Tuning a minibinder against an excisionase family DNA binding protein

The target, an excisionase family DNA binding protein from Pseudonocardiaceae: MTADVPELLTYQQAADQLTMSVRSLRRLVNAGKVPHRRIGHLVRFTTDDLTEILASARIAPLPRSPRRPRH

The starting minibinder, 92 residues long: MRFYAVLQLSDYTEFLGTAEIRRVGNVVYVRMVSEKGRRKAVSIDVRNVIDIDEYPGMVYIYWRNEKGKEDSLQVIYYKEEDAERIIRIFQQ

Modelled complex:
């Protein structure tokens, strides 16, 4: 079985896929709020990292309240 | 002035190397050399700088390029007094 080498994305590539600026993404990285990799001074993201970022950014819809007659 | 730096351009260029940074008027010239000897140069009009972020050990400069897209430079420093020197270079 051959292990897949993960696709590594740069800041610009990751930011574009997330529809974010590099500035905004870098601030999340520096605040410790998103998964990432460091190779020396270079920051990299896997597609799994981006999936996790999107999952953590999900805001679930509020449950629908049953409608009741009010009197 | 010379600092280790990472250049991130909107065209997906990423360049890591030693940057010689020099300002003439409103234009900052950044000439970079990688460990393998590759060279990259950019010029930054400080009037197009949109943000300067300071963190321990690094300063990030963001500017709007000619295509209206955002480019950035990470400047890495080891001496605390260098942070203010770097910031002043890019200020109007």
């Amino acid at each position: 079985m051959t292990a897949d080498v993960p696709e590594l994305l740069t800041y610009q590539q990751a930011a574009d896929q997330l529809t974010m600026s590099v500035r905004s993404l870098r601030r999340l990285v520096n605040a410790g709020k998103v998964p990432h990799r460091r190779i020396g001074h270079l920051v990299r993201f896997t597609t799994d990292d981006l999936t996790e970022i999107l999952a953590s950014a999900r805001i679930a819809p509020l449950p629908r309240s049953p409608r009741r007659p009010r009197h | 002035m010379r600092f280790y730096a990472v250049l991130q351009l909107s065209d997906y260029t990423e360049f890591l190397g030693t940057a010689e940074i020099r300002r003439v008027g409103n234009v900052v010239y950044v000439r970079m050399v990688s460990e393998k000897g590759r060279r990259k140069a950019v010029s930054i009009d400080v009037r197009n700088v949109i943000d300067i972020d300071e963190y321990p050990g690094m300063v990030y400069i963001y500017w709007r390029n000619e295509k209206g897209k955002e480019d950035s430079l990470q400047v890495i420093y080891y001496k605390e007094e260098d942070a203010e020197r770097i910031i002043r270079i890019f200020q109007q």

The binder lays a sheet of strands across two neighboring patches. One includes the target's Y11, Q12, Q13 and D16 on a helix, H41 in a loop, and L42 and R44 on a strand. The other is helical and positively charged, built around target R23, R26, R27 and N30.

All structures and binding changes here are computed predictions, not measurements. Each round makes one or more replacements in the incumbent, the best binder so far, and is judged against it.

What does Q8→N do on strand 1, where the glutamine rests against target Y11? The variant scores about level with the incumbent, and Q8 stays. The shorter asparagine leaves Y11 and only grazes target R26, suggesting that the original contact contributes little.

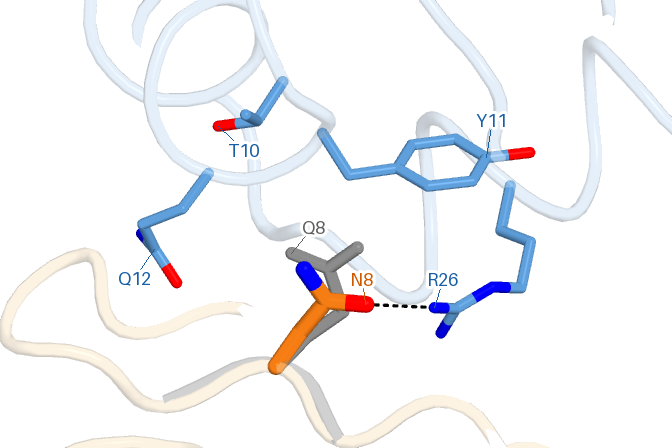
Q8→N near target Y11 and R26, with the old side chain gray, the new one orange and target residues blue. Here and below, any dashes link polar atoms that lie close in one sampled model; the text counts only contacts that most of the models share.

What about Y4→L, where the strand 1 tyrosine leans on target H41? It is predicted to stabilize the complex, and L4 is carried forward. Leucine meets the same histidine, so a compact aliphatic side chain may simply fit this loop better than a ring.

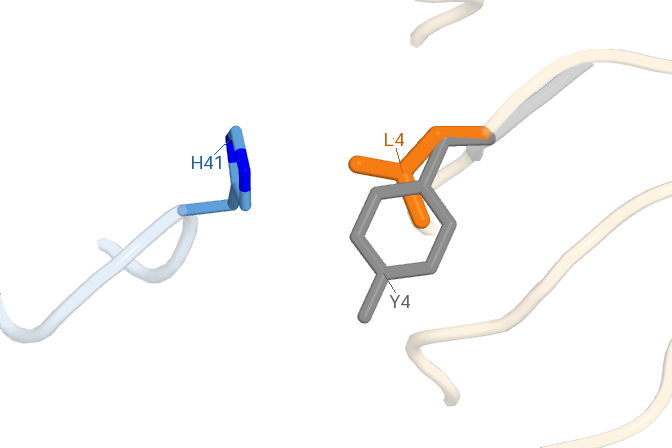
Y4→L beside target H41.

How does Y60→W fare on strand 6, where the tyrosine lies against target R26 and hydrogen-bonds to target N30? It scores far below the incumbent. Tryptophan keeps R26 and reaches target Y11, but the N30 bond disappears, as do hydrogen bonds from binder E70 to the target R23 backbone and from binder S72 to R26. The larger ring probably disturbs this whole polar network.

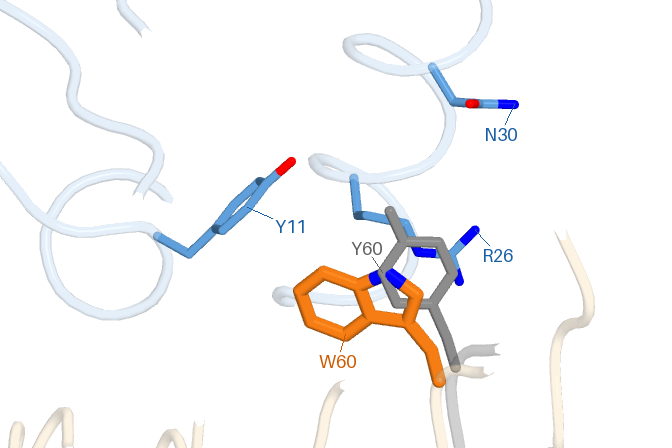
Y60→W among target Y11, R26 and N30.

What follows from L16→V, at a strand 2 leucine touching target H41 and L42? The variant is predicted to bind worse. Valine retains both contacts, and binder Q8 gains a hydrogen bond to target R26, but binder V6, Y12 and I76 lose their packing against target L42, D16 and H41, respectively. The shorter side chain may change how the sheet sits.

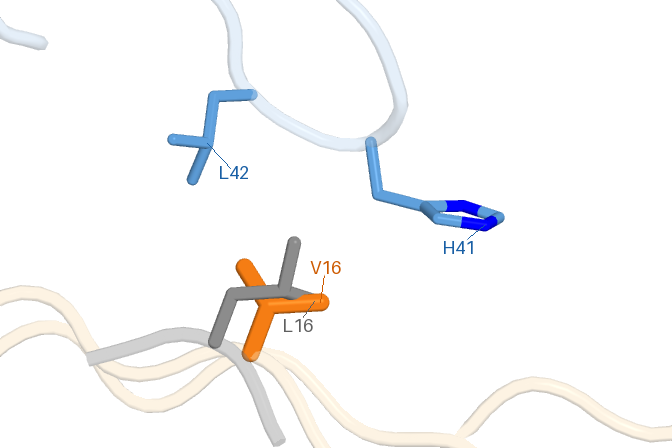
L16→V beside target H41 and L42.

What if V6→P, E14→L and E70→A come together? V6 touches target L42, E14 touches target T10 and L42 and forms a salt bridge with R44, and E70 bonds to the target R23 backbone. The set is expected to hurt greatly, and no reliable bound arrangement emerges. Proline could distort strand 1 while two polar links vanish, but these effects cannot be separated.

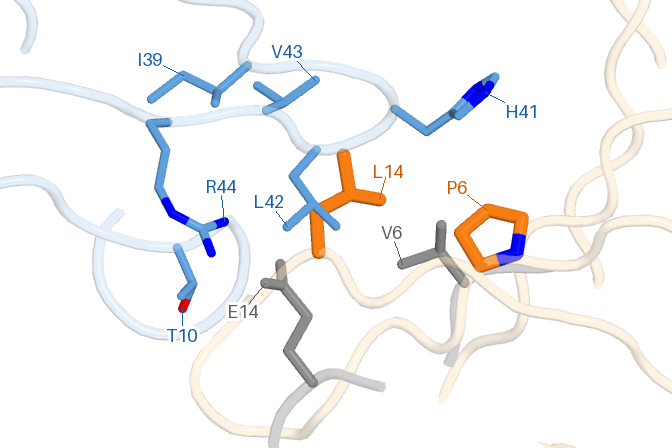
E14→L and V6→P laid onto the earlier design's pose, near target T10, L42 and R44.

How do Q8→E, E14→D and Y78→F combine, given that Q8 meets target Y11, E14 spans target T10, L42 and R44, and loop residue Y78 brushes target H41? They score below the incumbent. E8 still meets Y11, F78 has no lasting contact, and D14 keeps the R44 salt bridge but leaves T10 and L42. Aspartate's shorter reach is a plausible cause, though it is not tested alone.

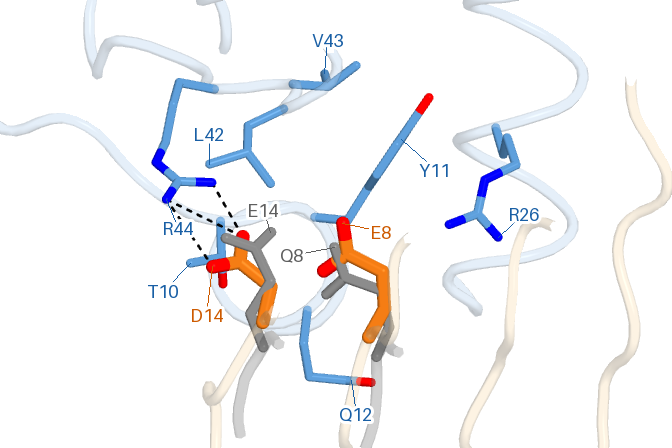
E14→D and Q8→E near target T10, Y11, L42 and R44.

What comes of Y12→G, E14→Y and W63→Y? On strand 2, Y12 covers target Q12, Q13 and D16, hydrogen-bonding to the last, and E14 pairs with target R44; W63 has no stable contact. The trio is predicted to destabilize the complex severely, leaving the binder's placement uncertain. Losing Y12's ring or E14's charge could explain it, as could a change within the fold.

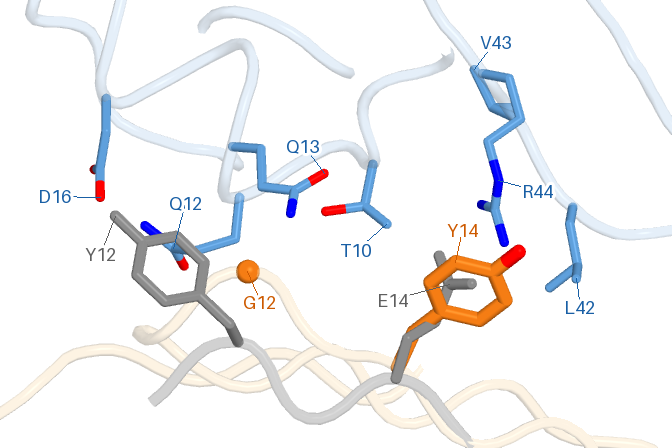
E14→Y and Y12→G laid onto the earlier design's pose, near target Q12, Q13, D16 and R44.

Does S34→D matter, at a strand 3 serine with no regular target partner? Predicted binding is essentially unchanged, and S34 stays. Aspartate finds no partner either, presumably lying too far from the target's arginines.

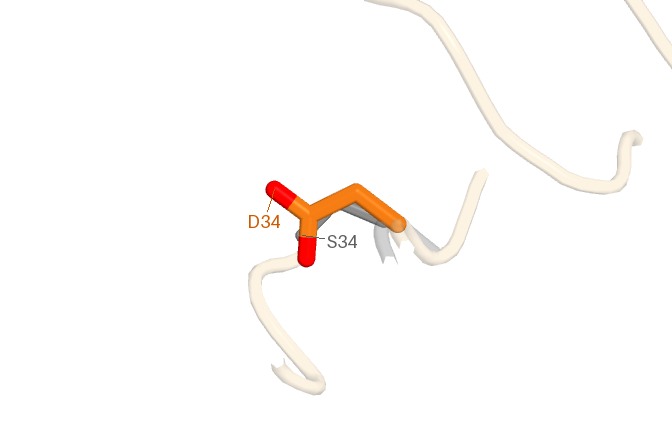
S34→D, with no target residue close enough to draw.

What does Q8→E do alone, at the glutamine beside target Y11? It scores about the same as the incumbent and is not kept. The similarly shaped glutamate preserves the Y11 contact, which points to E14→D or Y78→F as the likelier source of the earlier combined loss.

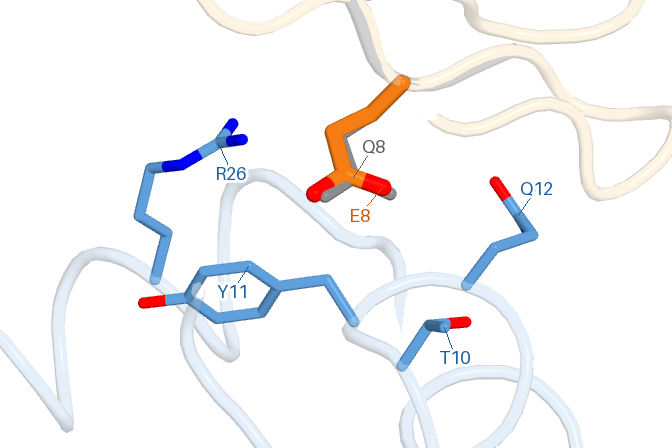
Q8→E near target Y11 and R26.

What is the effect of Y60→E, Y62→I and E70→A? Y60 engages target R26 and N30, Y62 lies along target R23 and hydrogen-bonds to R26, and E70 holds the R23 backbone. The variant is predicted to bind far worse and cannot be placed with confidence. Tyrosines offer arginines both a flat face and a hydroxyl, and an acid at position 60 apparently cannot make up for the combined losses.

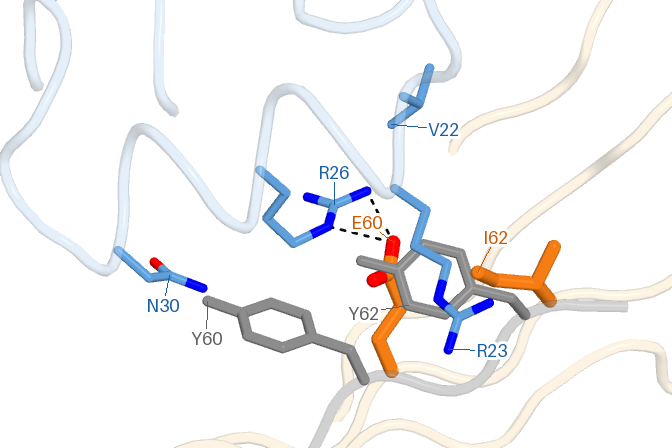
Y60→E and Y62→I near target R23, R26 and N30.

Where do L9→A, E20→D and Q74→E lead, when L9 skims target Q12, E20 has no steady partner and Q74 skims target H41? They are expected to help, and all three join L4 in the incumbent. The new residues touch the target as little as the old ones, so contacts do not explain the gain, and no single replacement can be credited.

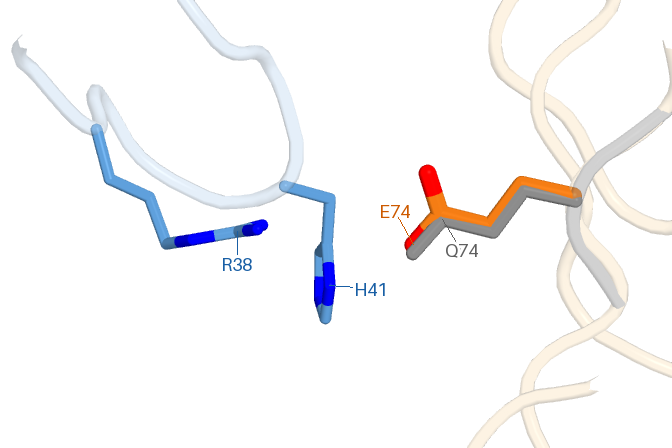
Q74→E near target R38 and H41.

How about A9→G, S10→A and Y62→L, where the first two graze target Q12 and Y62 engages target R23 and R26? This variant scores far below the incumbent, with no dependable pose. Leucine lacks the ring and hydroxyl that suit those arginines, although glycine may also loosen strand 1.

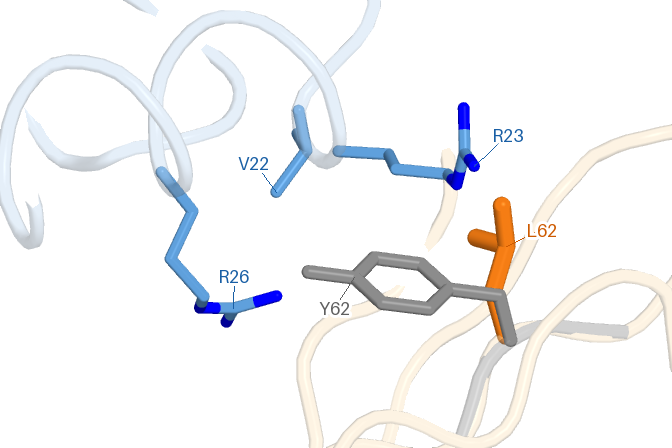
Y62→L laid onto the earlier design's pose, near target R23 and R26.

What happens with L16→T, at the leucine resting on target H41 and L42? It is predicted to destabilize the complex. Threonine loses H41 and scarcely reaches L42. Like valine, it is short and branches near the backbone, suggesting that this position needs leucine's reach.

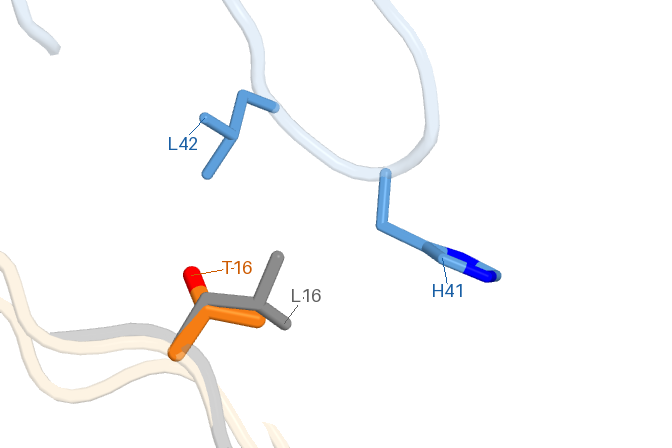
L16→T beside target H41 and L42.

And Q8→K, again at the glutamine touching target Y11? The variant is predicted to bind much worse, and its docking becomes uncertain. Since asparagine and glutamate are tolerated, the likely trouble is a long, positive side chain near target R26.

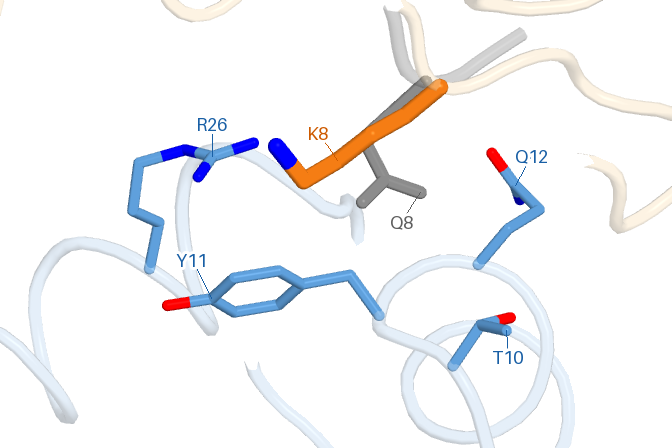
Q8→K near target Y11 and R26.

What does L4→Y do, returning the leucine against target H41 to its starting identity? It scores below the incumbent. Tyrosine still contacts H41, but binder E14 slips off target T10, hinting that the ring shifts the neighboring strand's fit.

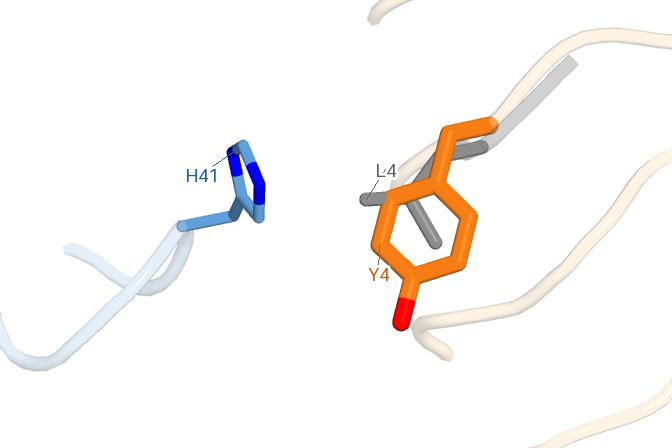
L4→Y beside target H41.

Do V75→I, Y77→F and Y78→K change anything, when only Y78 has even a light contact, with target H41? Predicted binding holds about level, and the incumbent stays. None of the new side chains engages the target consistently, which probably explains the tolerance.

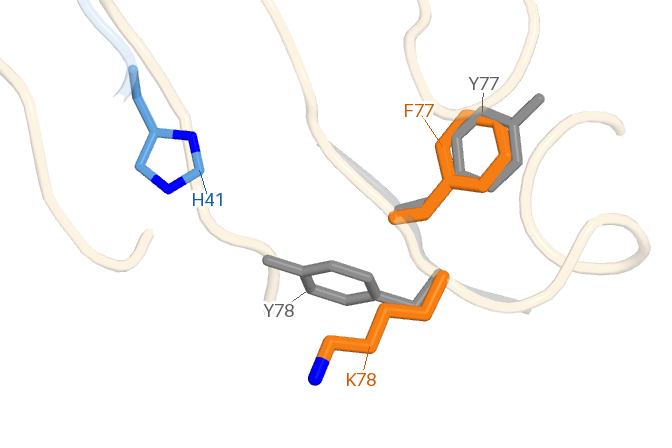
Y78→K and Y77→F near target H41.

What results from L4→V, D51→P and E70→A? L4 meets target H41, D51 on strand 5 forms salt bridges with target R23 and R27, and E70 bonds to the R23 backbone. The combination is expected to hurt badly and yields no trustworthy pose. Removing two acids from the arginine patch or putting proline in a strand could be responsible, and valine's share is unknown.

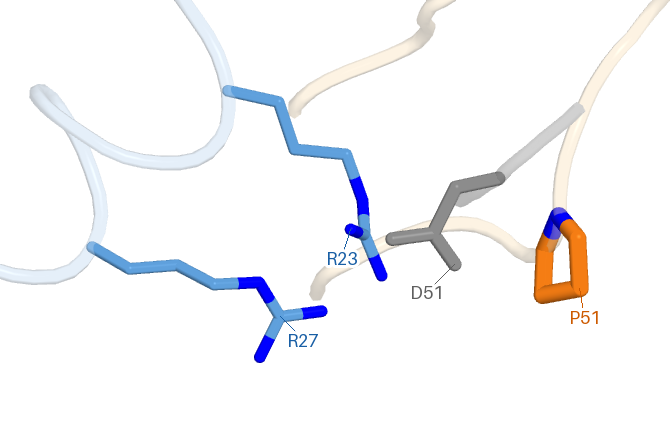
D51→P laid onto the earlier design's pose, near target R23 and R27.

How does L4→F compare with the leucine nestled against target H41? It is predicted to bind worse. Phenylalanine makes no persistent target contact. Both aromatic residues trail leucine, so ring shape seems a likelier problem than tyrosine's hydroxyl.

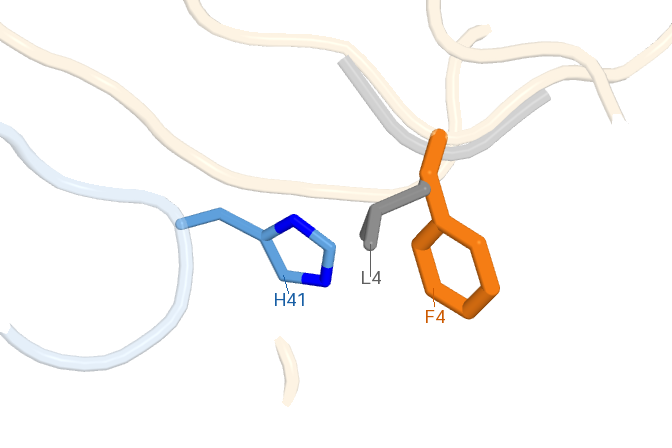
L4→F beside target H41.

The best design carries Y4→L, L9→A, E20→D and Q74→E, and scores far above the start with a confidently predicted interface. Its sequence is: MRFLAVLQASDYTEFLGTADIRRVGNVVYVRMVSEKGRRKAVSIDVRNVIDIDEYPGMVYIYWRNEKGKEDSLEVIYYKEEDAERIIRIFQQ

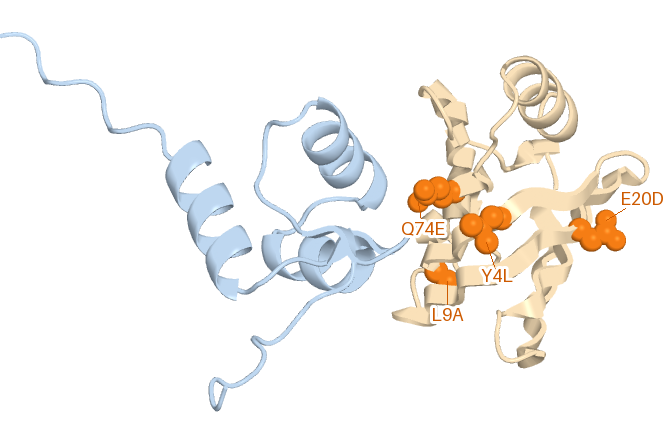
The final complex, with the target pale blue, the binder pale orange and side chains that differ from the start as orange spheres.

Around target H41 and L42, the predictions favor aliphatic packing from binder L4, V6, L16 and I76, with leucine preferred over aromatics at position 4 and over valine or threonine at 16. Binder E14 appears to offer both charge for target R44 and length for T10 and L42, while binder Y12 covers the target helix at Q12, Q13 and D16.

At the patch of target R23, R26, R27 and N30, the favored design presents acids at 51, 53 and 70, tyrosines at 55, 60 and 62, and serine at 72. Only position 60 among these is tested alone, so the others, like 6, 12, 14 and 76, rest on modelled contacts or combined replacements. The predictions argue against tryptophan at 60 and lysine at 8 and, less directly, against prolines in the contacting strands or removing the acids and tyrosines that face the target's arginines.